The target is a gamma-glutamylcyclotransferase from Ectothiorhodospiraceae.

Target sequence: MTHATDELMLYFAYGSNMSSARLRARVAGAYPVGIGLLVGYRLAFHVLSRKDGSAKCDAYYTGREADAVYGVLFSLPASELAVLDRYEGHPHLYERGVVEVLRPDGAQWEAQTYIGRQAVAGLRPLDWYREHVLRGAREHELPEAYVAQLAAVAADRDTDAERRARELAIYAPA

Starting minibinder sequence: GTLRARIRPLEDENGIFYVVSILARTDAQRRAALTFIRDFGAAVRAELDIRMEGENVVADAFPPGYRRKR

In silico complex, binder last:
Amino acid sequence: MTHATDELMLYFAYGSNMSSARLRARVAGAYPVGIGLLVGYRLAFHVLSRKDGSAKCDAYYTGREADAVYGVLFSLPASELAVLDRYEGHPHLYERGVVEVLRPDGAQWEAQTYIGRQAVAGLRPLDWYREHVLRGAREHELPEAYVAQLAAVAADRDTDAERRARELAIYAPA
Amino acid sequence: GTLRARIRPLEDENGIFYVVSILARTDAQRRAALTFIRDFGAAVRAELDIRMEGENVVADAFPPGYRRKR
């Protein structure tokens, strides 16, 4: 019997990586285990993208029991976290750390997640970025009120038509 | 407490499978561990073989690429 040393880690995605198609394009070994809730945090679009100047998602810590961020728990190989680190601009844009994720049955589970290092005011996500977040939220059946809140987030149309088309191509019919 | 899943891929002559181990000291934790194991199994489309090893809830998870005998 051969033992693999590449343990699977739990990863909590709350932004564009909730889209399984997008996440698996980067990390082929990622599989969704179910939805979860990060209590004491608020979803915010305030992390500056160095590539295009737009906003990316953050789980912003407030400490308030009434605040929560919905997301999806994925399992993925520990070695693939280094790949995600590069896509997330870790350690400069996002810090990776361990959080406690509340599952629907009321149990809390340790998972890795990415938290923004700086909150930048006045930013908006690009339309295709918001679409990735919406597609993931719908795919995993996050609560309808939460999905409606995401759909209402103001977004800018990306004037780079090639980039917009490239980003959205993963949702095109075969 | 907060639960933690230890998930190790193993490979033998029949392919790759996973061993999931979760320390669960209360009835509520055991139920939560079983729910997680079933959700993980569904995620990787695996057949499950669940057992207790002391206070650990342990499962072998055999995905479709693993050759199992009937």

Every structure and outcome here is a computed prediction, and none has been confirmed by experiment.

## L10I

Which is predicted to bind more tightly, the L10I mutant or the starting design? Neither; they look equivalent.

The binder's L10, on its first strand, only grazes target T2, H3 and A4, and isoleucine just brushes target M1. With so little contact either way, the shape of this side chain probably matters little here. The starting design stays.

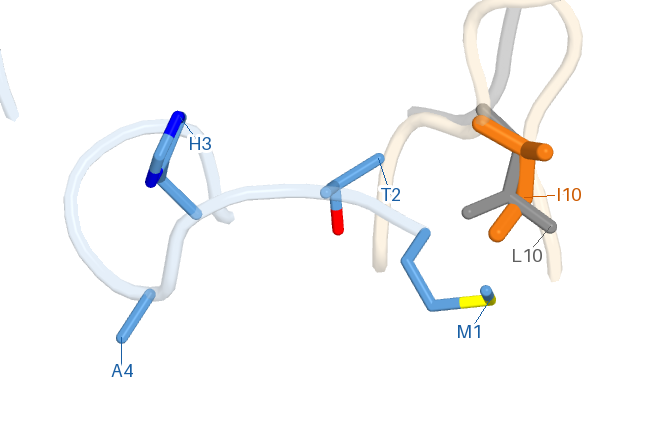
The L10I substitution beside target M1, T2, H3 and A4, with the old side chain in gray, the new one in orange and target residues in blue. These views use one predicted model apiece and draw its polar contacts as dashes; only those that persist from model to model count as bonds in the text.

## I7H

Does I7H improve predicted binding, or is it a liability? It is a serious liability, and is dropped.

The binder's I7, also on the first strand, makes a backbone hydrogen bond with target L8 and rests against that leucine. With histidine, the binder has no reliable modelled placement, so there are no new contacts to read. A polar ring may be a poor partner for a hydrophobic leucine.

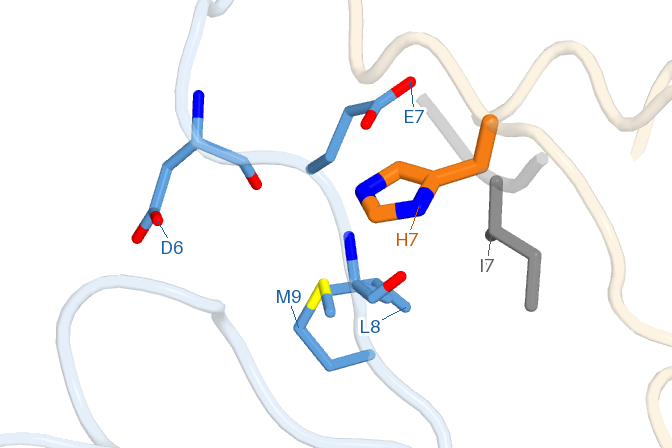
The I7H mutant laid onto the earlier design's pose, near target D6, E7, L8 and M9.

## R4D

Does R4D make the binder less effective in the prediction? Yes, far less effective.

The binder's R4 lies in the N-terminal loop, against target E110. Aspartate replaces this long, positive side chain with a short, negative one, and the position of the binder becomes uncertain. Lost reach, charge or altered loop geometry could each contribute, and this mutant cannot separate them. R4 stays.

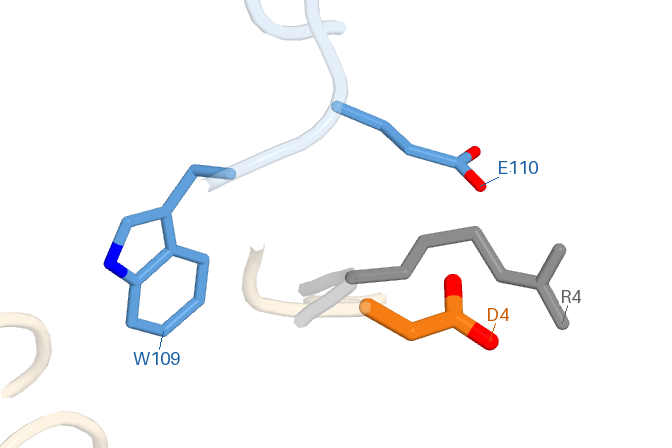
The R4D mutant laid onto the earlier design's pose, near target W109 and E110.

## I7S

Between I7S and the starting design, which is expected to bind more tightly? The starting design, by a wide margin, so it is retained.

Serine removes most of the side chain that binder I7 lays against target L8, and again no convincing bound arrangement emerges. Serine and histidine differ greatly in size but are both polar, which suggests that the backbone pairing here needs hydrophobic support.

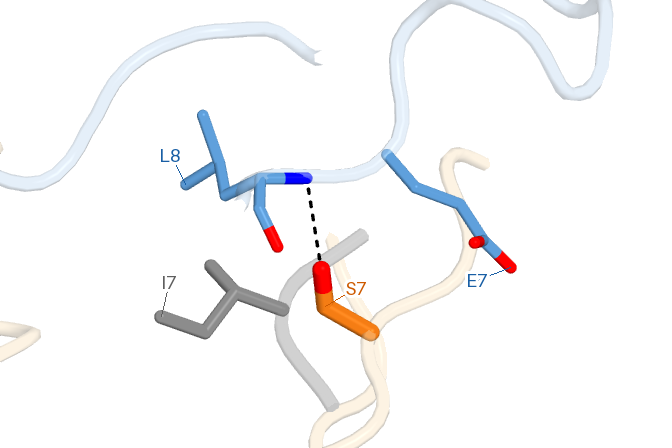
The I7S substitution beside target E7 and L8.

## V44T

Is V44T a help or a hindrance to predicted binding? Neither; it is neutral.

The binder's V44, on the first helix, sits against target Y31, and threonine does the same. The two side chains have nearly the same shape, with a hydroxyl in place of a methyl. The site appears to accept some polarity, though the hydroxyl finds no hydrogen bond to the target. The substitution is not kept.

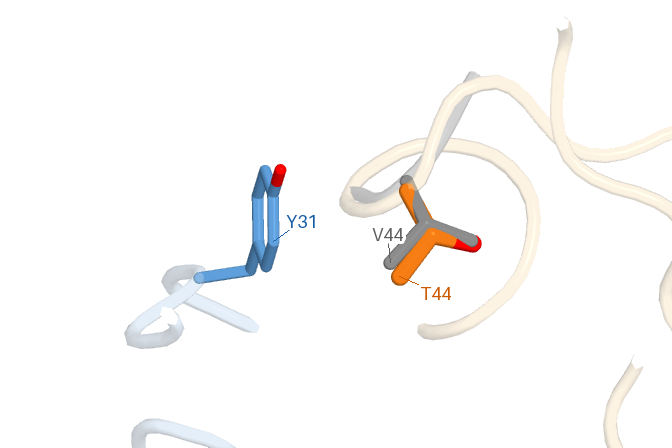
The V44T substitution beside target Y31.

## T2I

Does T2I weaken predicted binding? No, it strengthens it.

In the N-terminal loop, binder T2 hydrogen-bonds to target E100 and nestles against E100, Q108, W109 and E110. Isoleucine gives up the hydrogen bond but touches all four residues. Elsewhere, binder P9 gains a backbone hydrogen bond with target T5.

A larger nonpolar side chain plausibly fits better against the tryptophan and the carbon portions of its polar neighbours, while an exposed hydrogen bond competes with water and may be worth little. T2I becomes the best design so far.

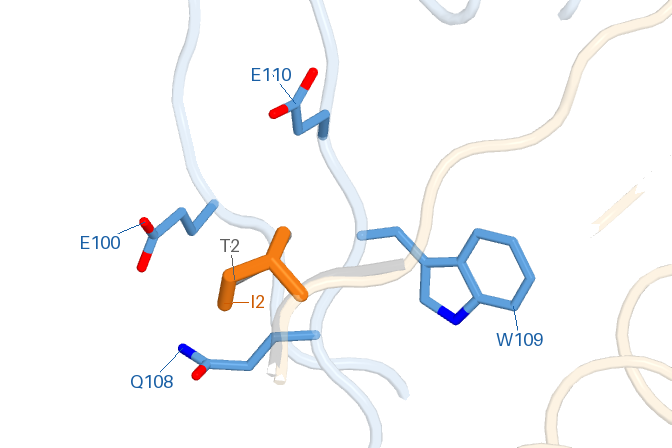
The T2I substitution among target E100, Q108, W109 and E110.

## D39E

Set D39E beside the best design so far: which has the tighter predicted binding? The best design so far, and by a lot.

On the first helix, binder D39 leans on target V33 and forms a salt bridge with target R103. Glutamate preserves both interactions, so the contacts do not explain the loss. Its extra methylene may be awkward to fit, but that is conjecture. D39 stays.

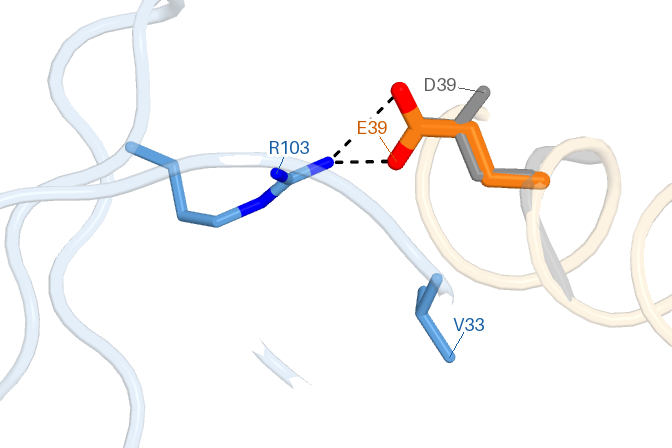
The D39E substitution beside target V33 and R103.

## L10I with I2 in place

Does L10I help or harm predicted binding when added to the T2I design? It harms it.

In this background, binder L10 sits firmly against target A4. Isoleucine hardly reaches that residue, and the backbone hydrogen bond between binder P9 and target T5 disappears. A substitution that was neutral earlier now has a cost, probably because leucine has acquired a contact worth keeping. L10 stays.

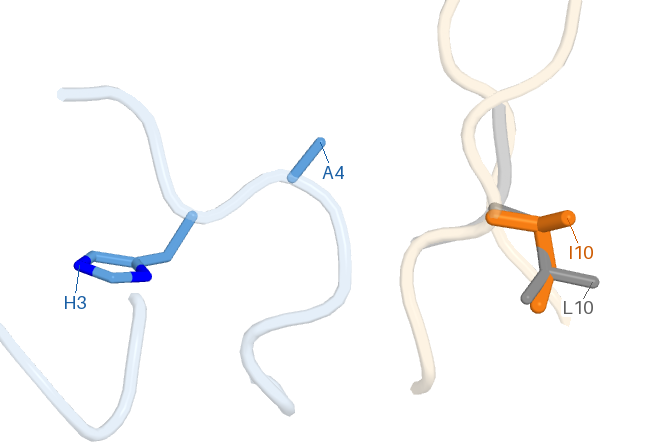
The L10I substitution in the T2I design, beside target H3 and A4.

## V44R

Does V44R leave the binder less effective at binding, as modelled? No, more effective.

Arginine at binder position 44 keeps the contact that valine makes with target Y31 and adds a hydrogen bond to target S75. At the N-terminal loop, binder R4 also regains contact with target E110.

Arginine's long stem can lie along an aromatic ring while its tip reaches a polar partner. Since the short threonine brought no gain, reach seems more useful here than polarity alone. T2I/V44R is now the best design so far.

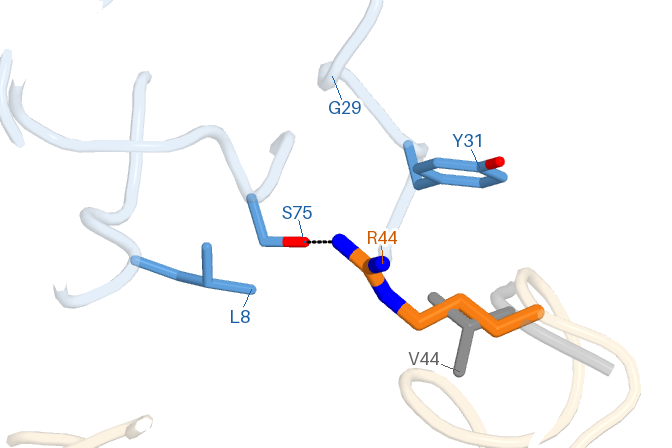
The V44R substitution near target L8, G29, Y31 and S75.

## A32N

Which should bind more tightly according to the prediction, A32N or the best design so far? They come out about even.

The binder's A32, on the first helix, skims target D105, A107 and W109. The larger asparagine makes fuller contact with D105 and A107 but forms no hydrogen bond with them. The added contact may only offset the cost of shielding a polar group from water. A32 stays.

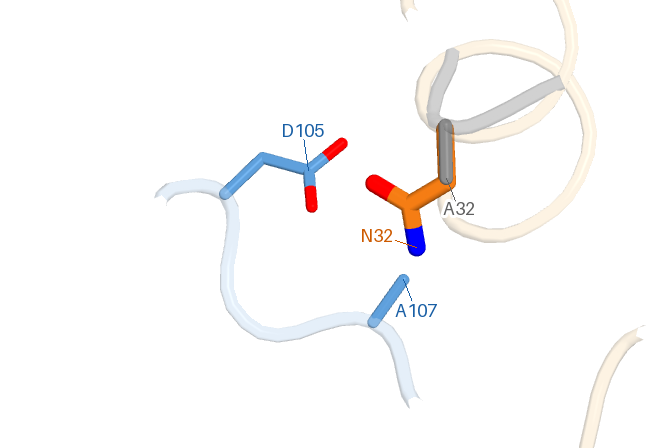
The A32N substitution beside target D105 and A107.

## D12N

Is D12N an asset or a liability for predicted binding? Neither; it makes little difference.

The binder's D12, on the first strand, has only a glancing contact with target M1, and asparagine has no consistent target contact. Removing the charge probably matters little because the position is at the fringe of the interface. The substitution is not carried forward.

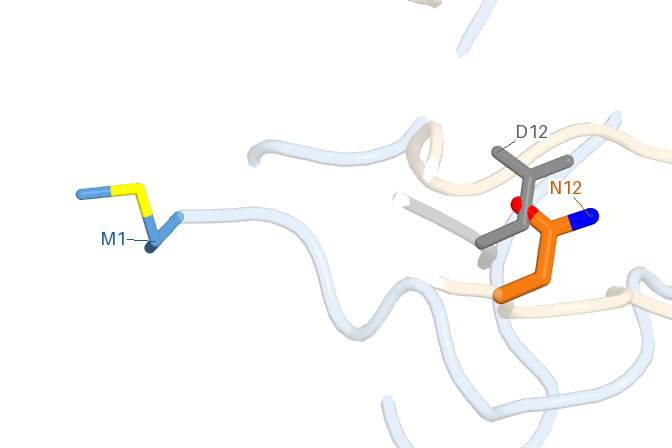
The D12N substitution near target M1.

## E11A

Does E11A reduce the binder's predicted grip? No; it is about equally effective.

The binder's E11, on the same strand, lightly touches target M1 and T2. Alanine removes the acidic group, and its backbone forms a hydrogen bond with M1. Chain ends are often mobile, which could explain why a bond to the target's first residue earns nothing. E11 stays.

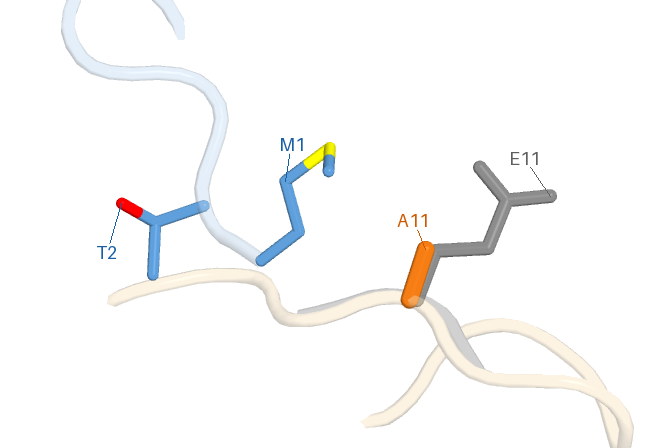
The E11A substitution near target M1 and T2.

## P9K

Compare P9K with the best design so far: which is modelled as the tighter binder? Neither has a clear edge.

The binder's P9, on the first strand, rests against target D6 and E7. Lysine keeps the D6 contact and adds a backbone hydrogen bond to it, but loses E7. Despite its positive charge, it forms no salt bridge with either acidic residue. The gain and loss may cancel, and P9 stays.

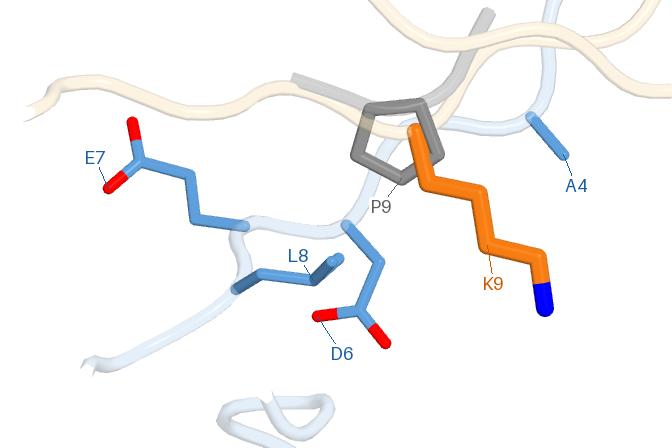
The P9K substitution near target A4, D6, E7 and L8.

## I7F

Does I7F improve predicted binding, or detract from it? It does neither.

Phenylalanine at binder position 7 still lies against target L8, although isoleucine's backbone hydrogen bond with that residue is lost. Elsewhere, binder F36 picks up a contact with target R103.

Together with the histidine and serine mutants, this suggests that hydrophobic character matters more than exact shape. Those two were made in the starting design, however, so the comparison is imperfect. I7 stays.

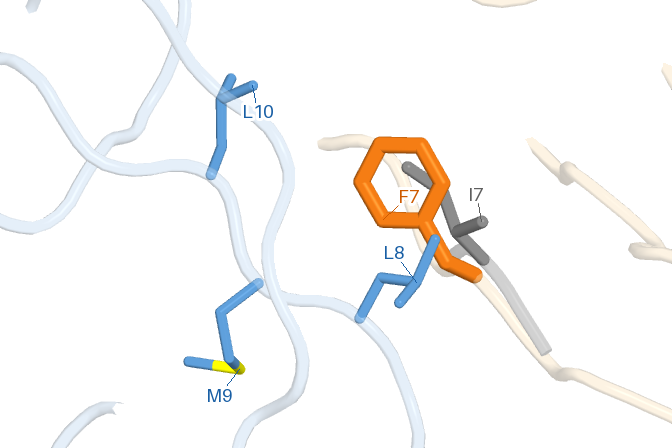
The I7F substitution beside target L8, M9 and L10.

## L3M

Does L3M make for a weaker binder in the prediction? No; it performs about equally.

In the N-terminal loop, binder L3 forms backbone hydrogen bonds with target Q108 and E110 and sits against W109. Methionine preserves all of this, though the neighbouring binder I2 loses touch with W109. A flexible hydrophobic side chain of similar size seems an adequate replacement, but with no gain, L3 stays.

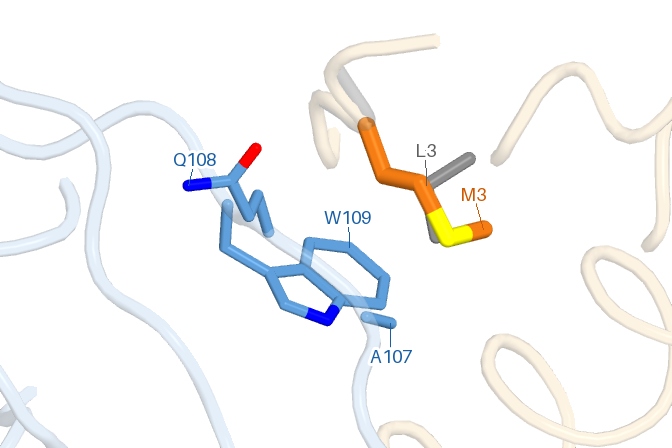
The L3M substitution beside target A107, Q108 and W109.

## F40L

Which has the stronger predicted binding, F40L or the best design so far? They look alike.

The binder's F40, on the first helix, presses against target L8 and S75. The smaller leucine only grazes target V33 and S75. Meanwhile, binder R44 gains contact with target L8 and hydrogen bonds to the backbone of target G29 and S75. Arginine may be compensating for the missing ring, so the tie does not show that position 40 is unimportant. F40 stays.

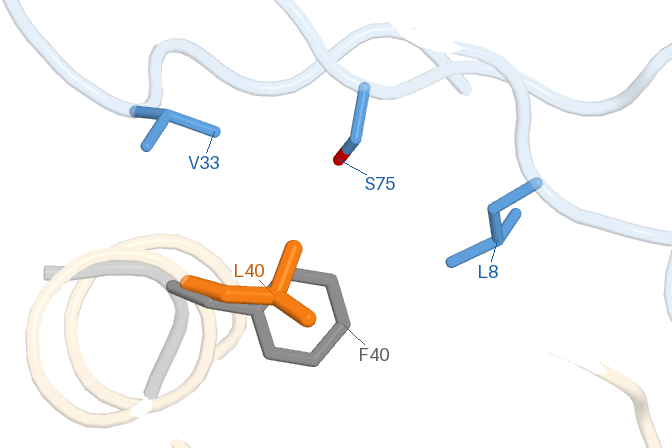
The F40L substitution near target L8, V33 and S75.

## R4E

Is R4E a benefit or a liability for predicted binding? Neither; it is neutral.

In the best design so far, binder R4 lies against target E110 and forms a salt bridge with it. Glutamate instead brings a negative charge close to E110, and the contacts do not explain why this is tolerated.

Charge alone therefore seems insufficient to account for the large loss with R4D. Glutamate's extra length may help, or I2 and R44 may make the interface more forgiving than that of the starting design. R4 stays.

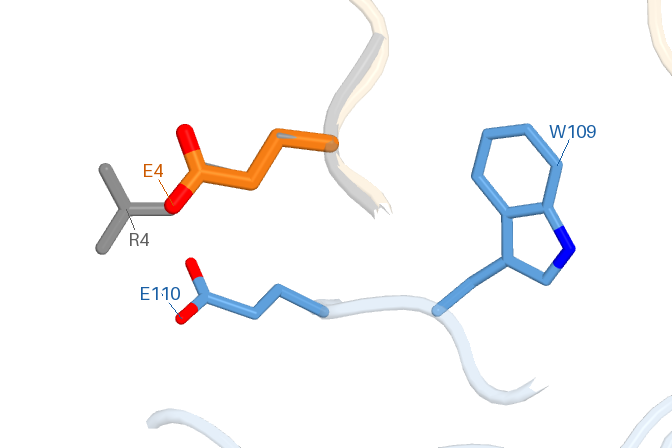
The R4E substitution beside target W109 and E110.

## What the target wants

The best design overall is T2I/V44R. It is predicted to bind far better than the starting design, and its interface is modelled with confidence.

Final minibinder sequence: GILRARIRPLEDENGIFYVVSILARTDAQRRAALTFIRDFGAARRAELDIRMEGENVVADAFPPGYRRKR

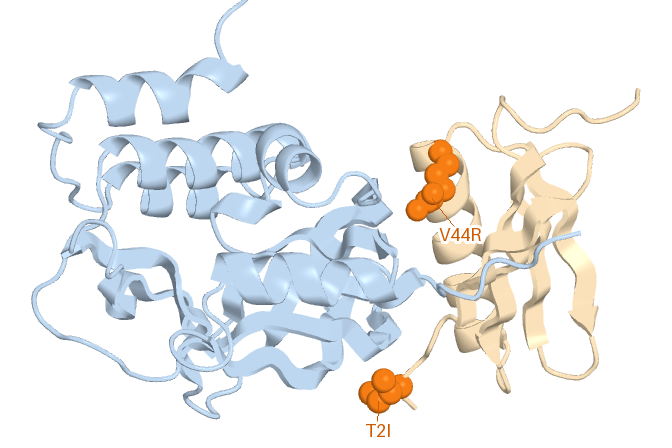
The final complex, with the target in pale blue, the binder in pale orange and the side chains that differ from the start as orange spheres.

The predictions favor hydrophobic side chains around target W109. Isoleucine does better than threonine at binder position 2, and leucine or methionine suits position 3, whose backbone pairs with target Q108 and E110. Binder I22 and F36 also rest on W109, with F36 extending to target L10 and V33, though neither binder position was varied.

Around target L8, they favor isoleucine or phenylalanine at binder position 7, with binder Y18 and F40 adding cover. Leucine is tolerated at 40 when R44 is present. Along the rest of the first strand, binder L10 is worth keeping, while positions 9, 11 and 12 accept the substitutions tried.

On the helix, they favor aspartate at binder position 39, paired with target R103, and arginine at 44, which spans target Y31 and S75.

The substitutions to avoid, as predicted, are histidine or serine at binder position 7, aspartate at 4, glutamate at 39, and isoleucine at 10 once I2 is in place.